Researcher: A phenylalanine sits on a strand beside a helix in our target, the KH-like domain of the GTPase Der from Streptococcus pneumoniae. Facing it is a 74-residue minibinder.

Target: TRIPSAVLNDVIMDAIAINPTPTDKGKRLKIFYATQVATKPPTFVIFVNEEELMHFSYLRFLENQIRKAFVFEGTPIHLIARKRK

Starting binder: SKELVKEFKSKSKEFLNKQPKSKREVAEKIIKEVEKLNSAEEIKDYQIKLAMEGEQYLSMKLMVIIKEAEEKYQ

This is the structural model for those sequences.
Amino acid sequence: TRIPSAVLNDVIMDAIAINPTPTDKGKRLKIFYATQVATKPPTFVIFVNEEELMHFSYLRFLENQIRKAFVFEGTPIHLIARKRK
Amino acid sequence: SKELVKEFKSKSKEFLNKQPKSKREVAEKIIKEVEKLNSAEEIKDYQIKLAMEGEQYLSMKLMVIIKEAEEKYQ
Repeated sequence: TRIPSAVLNDVIMDAIAINPTPTDKGKRLKIFYATQVATKPPTFVIFVNEEELMHFSYLRFLENQIRKAFVFEGTPIHLIARKRK
Repeated sequence: SKELVKEFKSKSKEFLNKQPKSKREVAEKIIKEVEKLNSAEEIKDYQIKLAMEGEQYLSMKLMVIIKEAEEKYQ
């Protein structure tokens, strides 16, 4: 299943409102944009300022928010953080 | 293209004018900055700058708007 980018990004924005992005060593994770790059399994790239700031616990939180919003219950999904300039 | 930039400016101002009172001052500042932008590249650079300054929500909405405009005029 392919999710429209606008809908995906709305889900992520809502997730950030519930649980702000993490801070590590004075730097906060910034999320610029997300897009779906595959469907089997559903795979999403999240473009960020620094990949290292995307802590596993936060990545899991985003994964769960996406799974919940799009009814992917029981389906493996993959989220990948990628640095953008 | 000029159509792309015009679409972005129109849609972004529409969005920013609907922001709640708590964000109105920031939204008005962004509207002024948006008016100065003249290419998709400038728009995307500004969106990144805005995110880095701490406007996570507004910056992401602007990126969605420019991406949708690119799909329309590409």

How do they meet?

Modeller: The binder's third helix lies against that phenylalanine, target Phe32. Its fourth runs along the target helix bearing Asn9, Ile12 and Met13, and also reaches target Ile31 and Tyr33. All structures and outcomes here are computed predictions, with no binding measured.

Researcher: Binder Lys67 rests against target Tyr33. What does mutating lysine 67 to leucine do?

Modeller: Predicted affinity rises sharply, and this becomes the working design. Leu67 lies against target Ser5, Ala6 and Asn9, where a compact hydrophobic side chain probably fits better than a long, charged one. Elsewhere, binder Met52 gains a backbone hydrogen bond to target Lys30, while binder Lys61 loses its salt bridge to target Asp10.

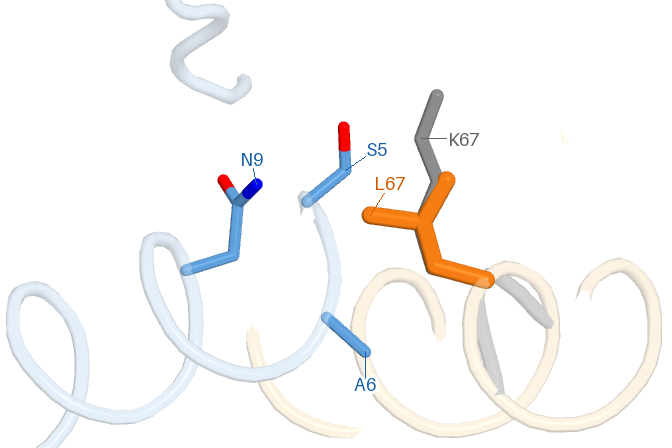
Lysine 67 to leucine near target Ser5, Ala6 and Asn9, with the old binder overlaid on the new pose, the old side chain gray, the new orange and target residues blue. The close-ups each come from a single predicted structure, whose polar contacts are dashed; the text goes by what most predictions agree on, which may be fewer bonds.

Researcher: And lysine 61 to arginine? That lysine touches target Met13.

Modeller: It ranks worse than the working design. Arginine keeps that contact and forms a salt bridge with target Asp10, so the contacts don't explain the drop.

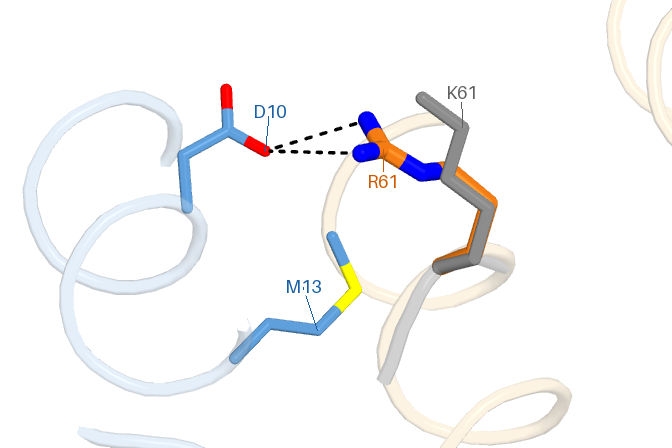
Lysine 61 to arginine, with target Asp10 and Met13.

Researcher: Binder Ile48 sits against target Phe32 and Arg84. What about isoleucine 48 to valine?

Modeller: The prediction is essentially level, so isoleucine stays. Valine reaches the same partners, suggesting that a slightly smaller branched hydrophobic residue suffices.

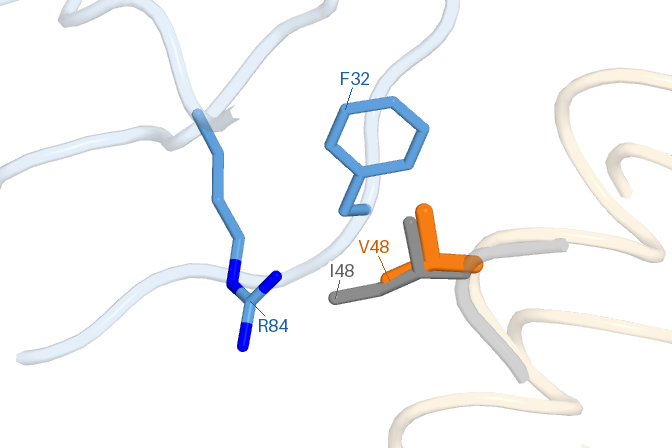
Isoleucine 48 to valine, with target Phe32 and Arg84.

Researcher: How about methionine 60 to tryptophan with lysine 61 to valine? Both original residues touch target Met13, and the methionine also meets Asn9, Ile12 and Ile31.

Modeller: That variant comes out far behind in the prediction, with no reliable placement on the target. Tryptophan may be too bulky for the space between helix and loop, but the valine could also contribute.

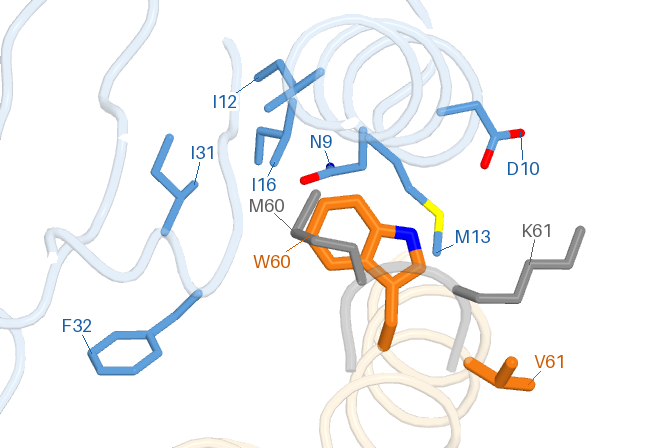
Methionine 60 to tryptophan and lysine 61 to valine, near target Asn9, Ile12, Met13 and Ile31.

Researcher: In that same space, what does methionine 60 to asparagine do alone?

Modeller: The predicted effect is strongly negative, and the binder's position is again uncertain. A short polar amide is probably a poor replacement for methionine among the target's hydrophobic side chains.

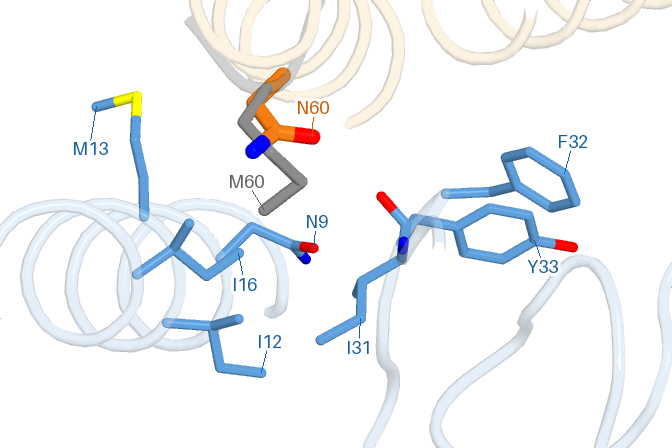
Methionine 60 to asparagine, near target Ile12, Met13 and Ile31.

Researcher: Take alanine 51 to glutamine with glutamine 56 to glutamate. The alanine touches target Phe32, while binder Gln56 contacts target Ile16 and Ile31 and hydrogen-bonds to the latter's backbone.

Modeller: The pair scores far below the working design. Glu56 trades those contacts for a salt bridge with target Lys30, and Gln51 takes over bonding to the target's Ile31 backbone. Binder Gln47 loses its hydrogen bond, while binder Glu41 and Asp45 pair with target Arg84. Glutamate's charge may draw it out of place, though neither mutation is isolated.

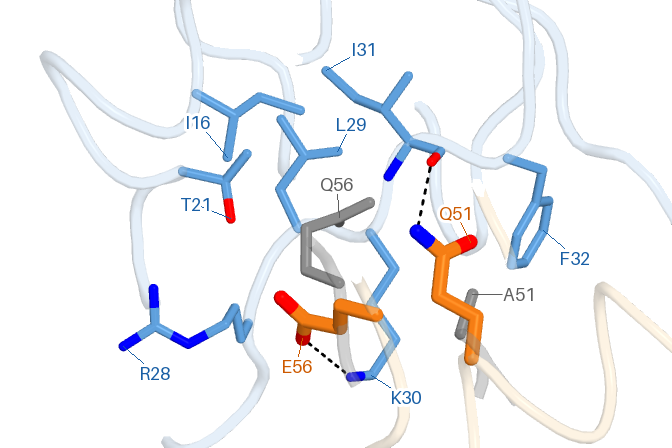
Alanine 51 to glutamine and glutamine 56 to glutamate, near target Ile16, Lys30, Ile31 and Phe32.

Researcher: Back beside target Phe32 and Arg84, how does isoleucine 48 to glutamate fare?

Modeller: Predicted affinity falls steeply. Glutamate keeps both neighbours and adds a salt bridge to Arg84, but binder Gln56 stops nestling against target Ile31, and binder Glu68 nears the like-charged target Asp10. Placing a carboxylate against the phenyl ring may cost more than the bridge returns.

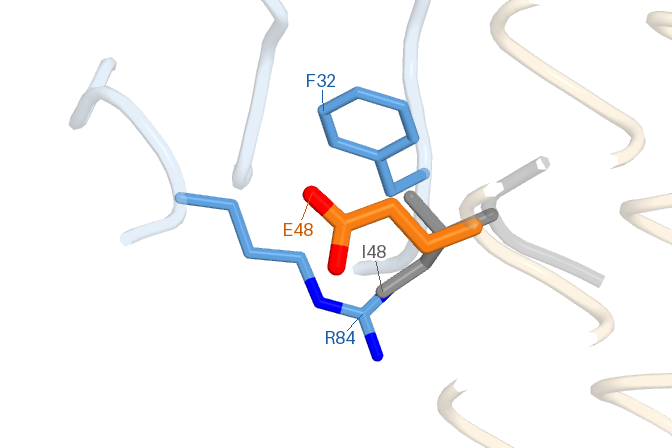
Isoleucine 48 to glutamate, with target Phe32 and Arg84.

Researcher: Binder Val64 meets target Asn9 and Asp10. What happens with valine 64 to methionine?

Modeller: It ranks much worse. Methionine touches target Ala6 and Asp10, while binder Gln56 and Met60 lose their packing against target Ile31, and binder Leu67 leaves Ala6. The longer side chain plausibly wedges the surfaces apart.

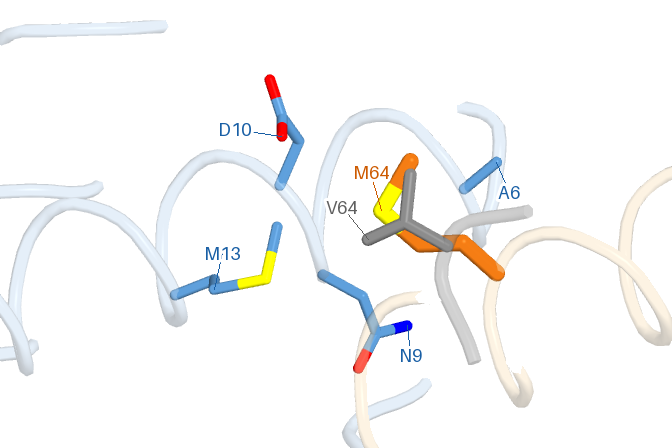
Valine 64 to methionine, with target Ala6, Asn9, Asp10 and Met13.

Researcher: And glutamine 56 to leucine, where the glutamine meets target Ile16 and Ile31?

Modeller: That comes out well behind in the prediction. Leucine lies against target Arg28 and Lys30 instead. Its side chain cannot hydrogen-bond to the Ile31 backbone, an interaction that likely holds glutamine in place.

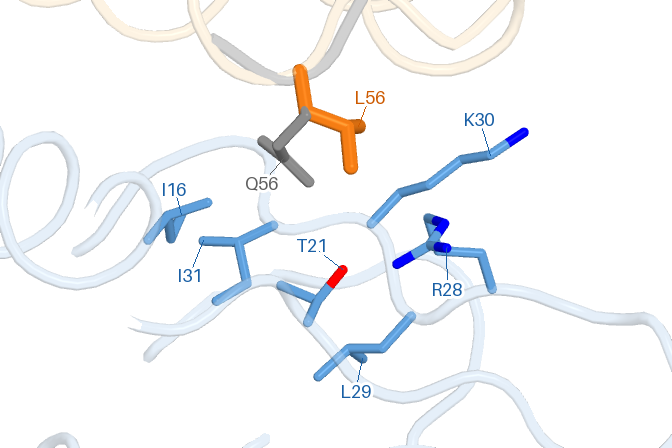
Glutamine 56 to leucine, near target Ile16, Arg28, Lys30 and Ile31.

Researcher: What of glutamine 47 to histidine with glutamate 68 to leucine? The glutamine hydrogen-bonds to target Phe32's backbone, and the glutamate touches target Ala6.

Modeller: Together they score far below the working design. His47 leans on Phe32 without that bond, Leu68 still touches Ala6, and binder Gln56 loses its packing against target Ile16 and Ile31. That disturbance may matter, but either mutation could cause it.

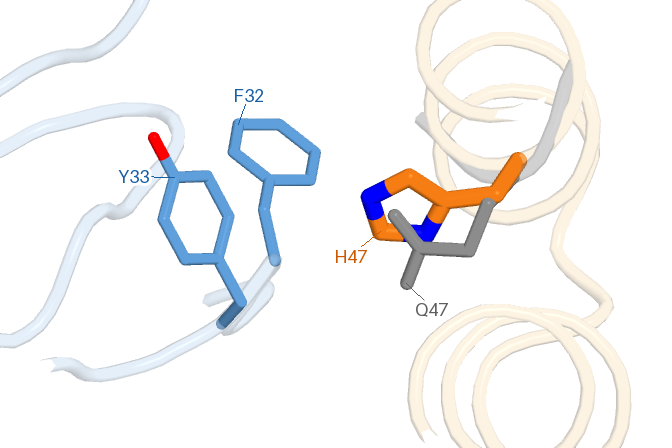
Glutamine 47 to histidine, with target Phe32 and Tyr33.

Researcher: Consider methionine 52 to tyrosine with methionine 60 to tyrosine. The former contacts target Lys30 and Phe32, the latter target Asn9, Ile12, Met13 and Ile31.

Modeller: The predicted effect is large and negative, and no dependable arrangement emerges. A rigid ring may not fit where the binder's flexible Met60 does, though position 52 could share the blame.

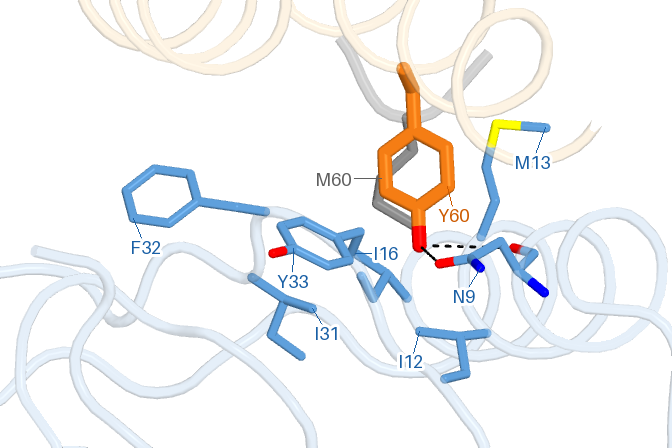
Methionine 60 to tyrosine, near target Asn9, Ile12, Met13 and Ile31.

Researcher: How about lysine 61 to asparagine with leucine 67 to methionine? The lysine touches target Met13, and the leucine covers target Ser5, Ala6 and Asn9.

Modeller: This variant ranks far worse. Those contacts persist and Met67 adds target Tyr33, but binder Gln56 loses its packing against target Ile31, and binder Glu68 approaches target Asp10. Looser packing and charge repulsion are possible causes, traceable to neither mutation alone.

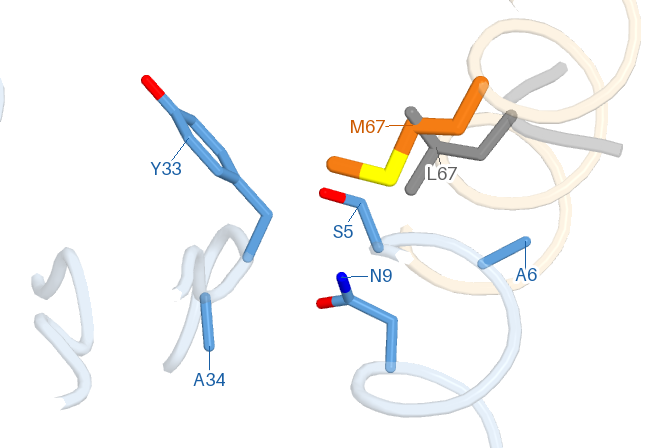
Leucine 67 to methionine, near target Ser5, Ala6, Asn9 and Tyr33.

Researcher: And methionine 52 to aspartate with glutamate 55 to tyrosine? The methionine meets target Lys30 and Phe32, while the glutamate, in a loop, has no lasting partner.

Modeller: Predicted affinity falls a long way. Asp52 keeps the same contacts and Tyr55 gains none, so the contacts offer no explanation. A charge beside the target's phenyl ring is one possible cost.

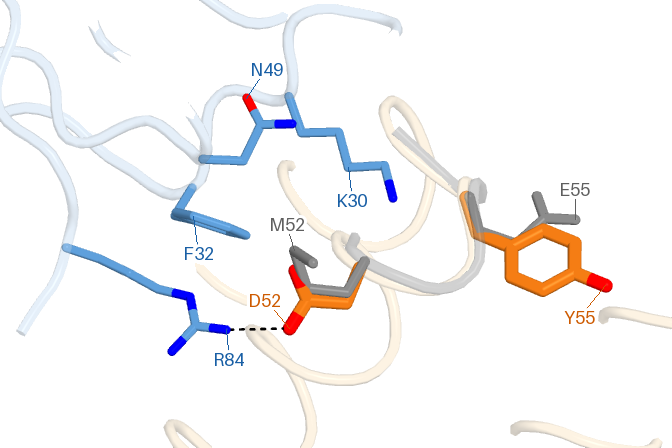
Methionine 52 to aspartate and glutamate 55 to tyrosine, with target Lys30, Phe32, Asn49 and Arg84.

Researcher: What about glutamate 7 to aspartate with glutamine 47 to alanine? The glutamate, in the first helix, makes no stable target contact, and the glutamine bonds to target Phe32's backbone.

Modeller: The pair comes out ahead in the prediction, and both join the working design. Neither new residue holds a target contact, but binder Asp45 gains a salt bridge with target Arg84, and the backbone bond to target Lys30 passes from binder Met52 to Ala51. A smaller residue at 47 might let the third helix settle differently, though the credit cannot be divided.

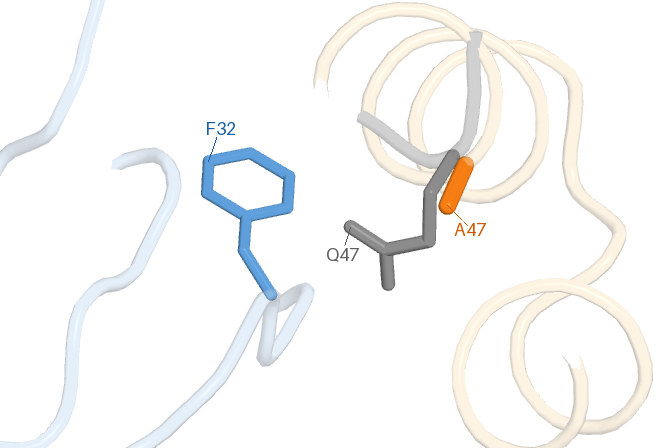
Glutamine 47 to alanine, with target Phe32.

Researcher: Binder Ile66, in the fourth helix, has no regular target partner. What does isoleucine 66 to leucine do?

Modeller: It ranks about the same and isn't kept. Binder Met60 loses touch with target Ile31, but the leucine itself stays off the interface, which probably explains the tolerance.

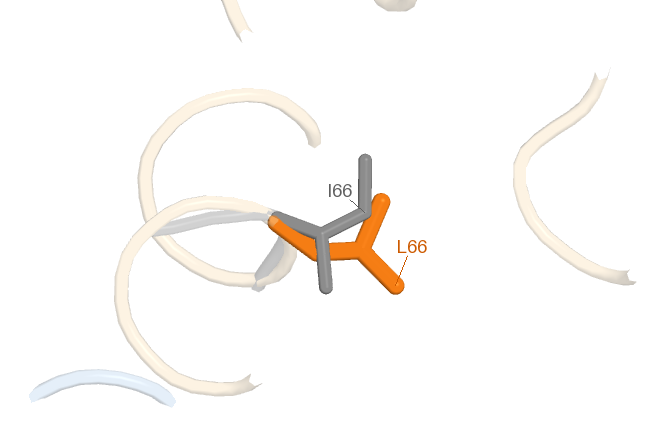
Isoleucine 66 to leucine, with no target residue near enough to draw.

Researcher: And alanine 51 to serine? The alanine now touches target Phe32 and bonds through its backbone to target Lys30.

Modeller: Serine scores below the working design. It retains both interactions, but binder Gln56 loses packing against target Ile16 and Ile31, and binder Met60 leaves target Asn9. The added hydroxyl may be awkward in this close fit.

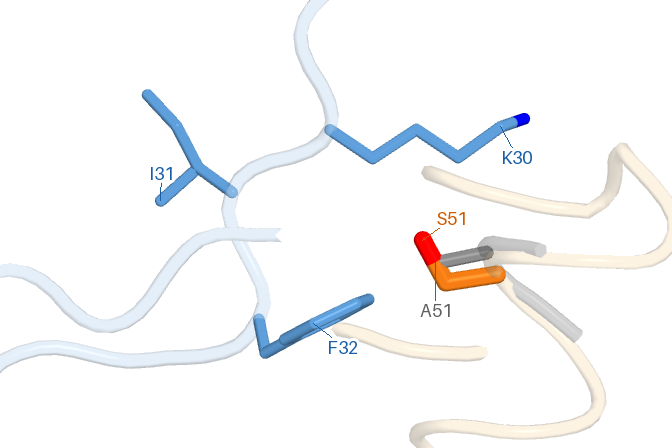
Alanine 51 to serine, with target Lys30, Ile31 and Phe32.

Researcher: Take aspartate 45 to tyrosine with isoleucine 48 to alanine. The aspartate pairs with target Arg84, and the isoleucine touches both that arginine and target Phe32.

Modeller: The predicted effect is heavily negative. Tyr45 finds no lasting partner, and Ala48 keeps only Phe32, although binder Met52 gains contact with target Lys30. Letting go of Arg84 at both positions is a likely reason.

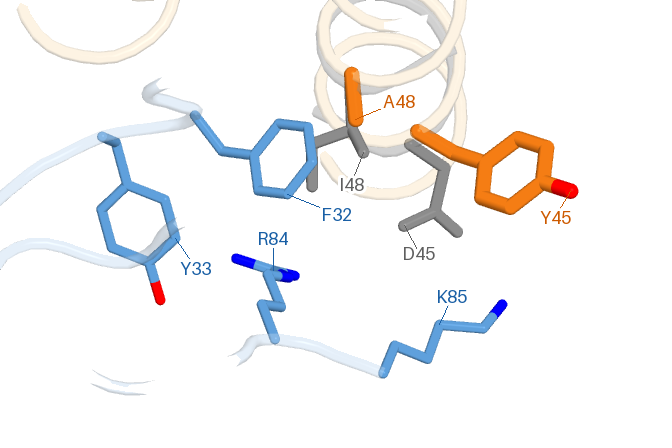
Aspartate 45 to tyrosine and isoleucine 48 to alanine, near target Phe32 and Arg84.

Researcher: How about tyrosine 57 to phenylalanine with methionine 63 to phenylalanine? The originals touch target Met13 and Tyr33, respectively.

Modeller: That variant ranks worse. Phe57 adds target Ile16 and Ala17, and Phe63 adds target Phe32, but binder Asp45 loses its salt bridge, and binder Val64 and Leu67 shift partners. The extra contact may come at the expense of the fit elsewhere.

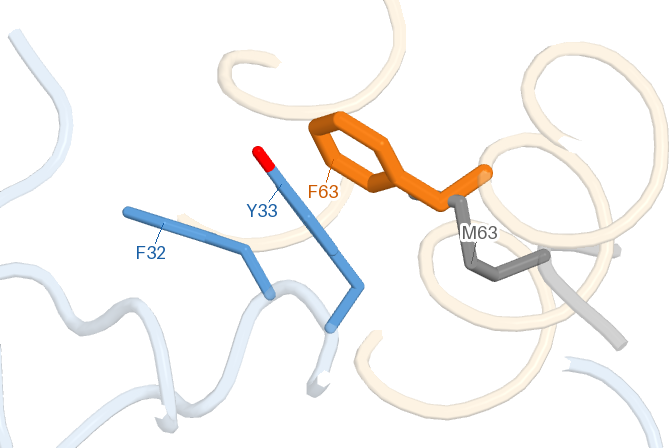
Methionine 63 to phenylalanine, with target Phe32 and Tyr33.

Researcher: Which design is best overall?

Modeller: The one carrying lysine 67 to leucine, glutamate 7 to aspartate and glutamine 47 to alanine. It scores far above the start, with a confidently predicted interface.

Final binder: SKELVKDFKSKSKEFLNKQPKSKREVAEKIIKEVEKLNSAEEIKDYAIKLAMEGEQYLSMKLMVIILEAEEKYQ

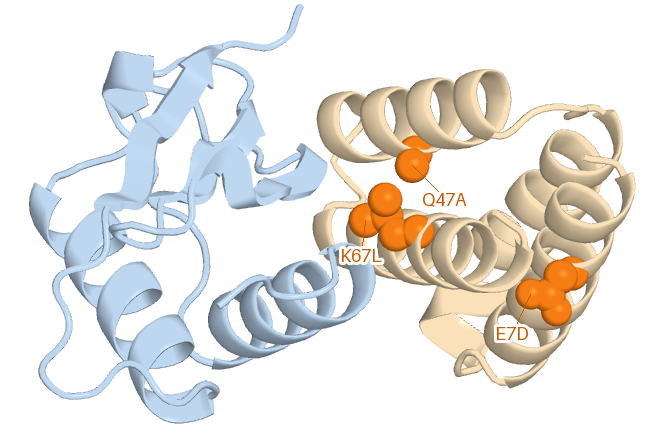
The final complex, with the target pale blue, the binder pale orange and side chains that differ from the start as orange spheres.

Researcher: So what does this target want from a binder?

Modeller: Along the target helix, the predictions favor hydrophobic binder residues of closely matched size: flexible Met60 among target Ile12, Met13 and Ile31, compact Val64, and Leu67 over target Ser5, Ala6 and Asn9. They also favor a neutral amide, binder Gln56, bonding to the target's Ile31 backbone. Around target Phe32, they prefer a small alanine at binder position 51 and isoleucine or valine at 48, with binder Asp45 pairing with target Arg84.

They argue against charges beside the target's Phe32, a longer side chain at binder position 64, and a short polar residue at 60. Aromatics at 60 also look unfavorable, though they appear only in paired mutations. An added salt bridge is no guarantee of higher predicted affinity, especially when the packing around target Ile31 loosens.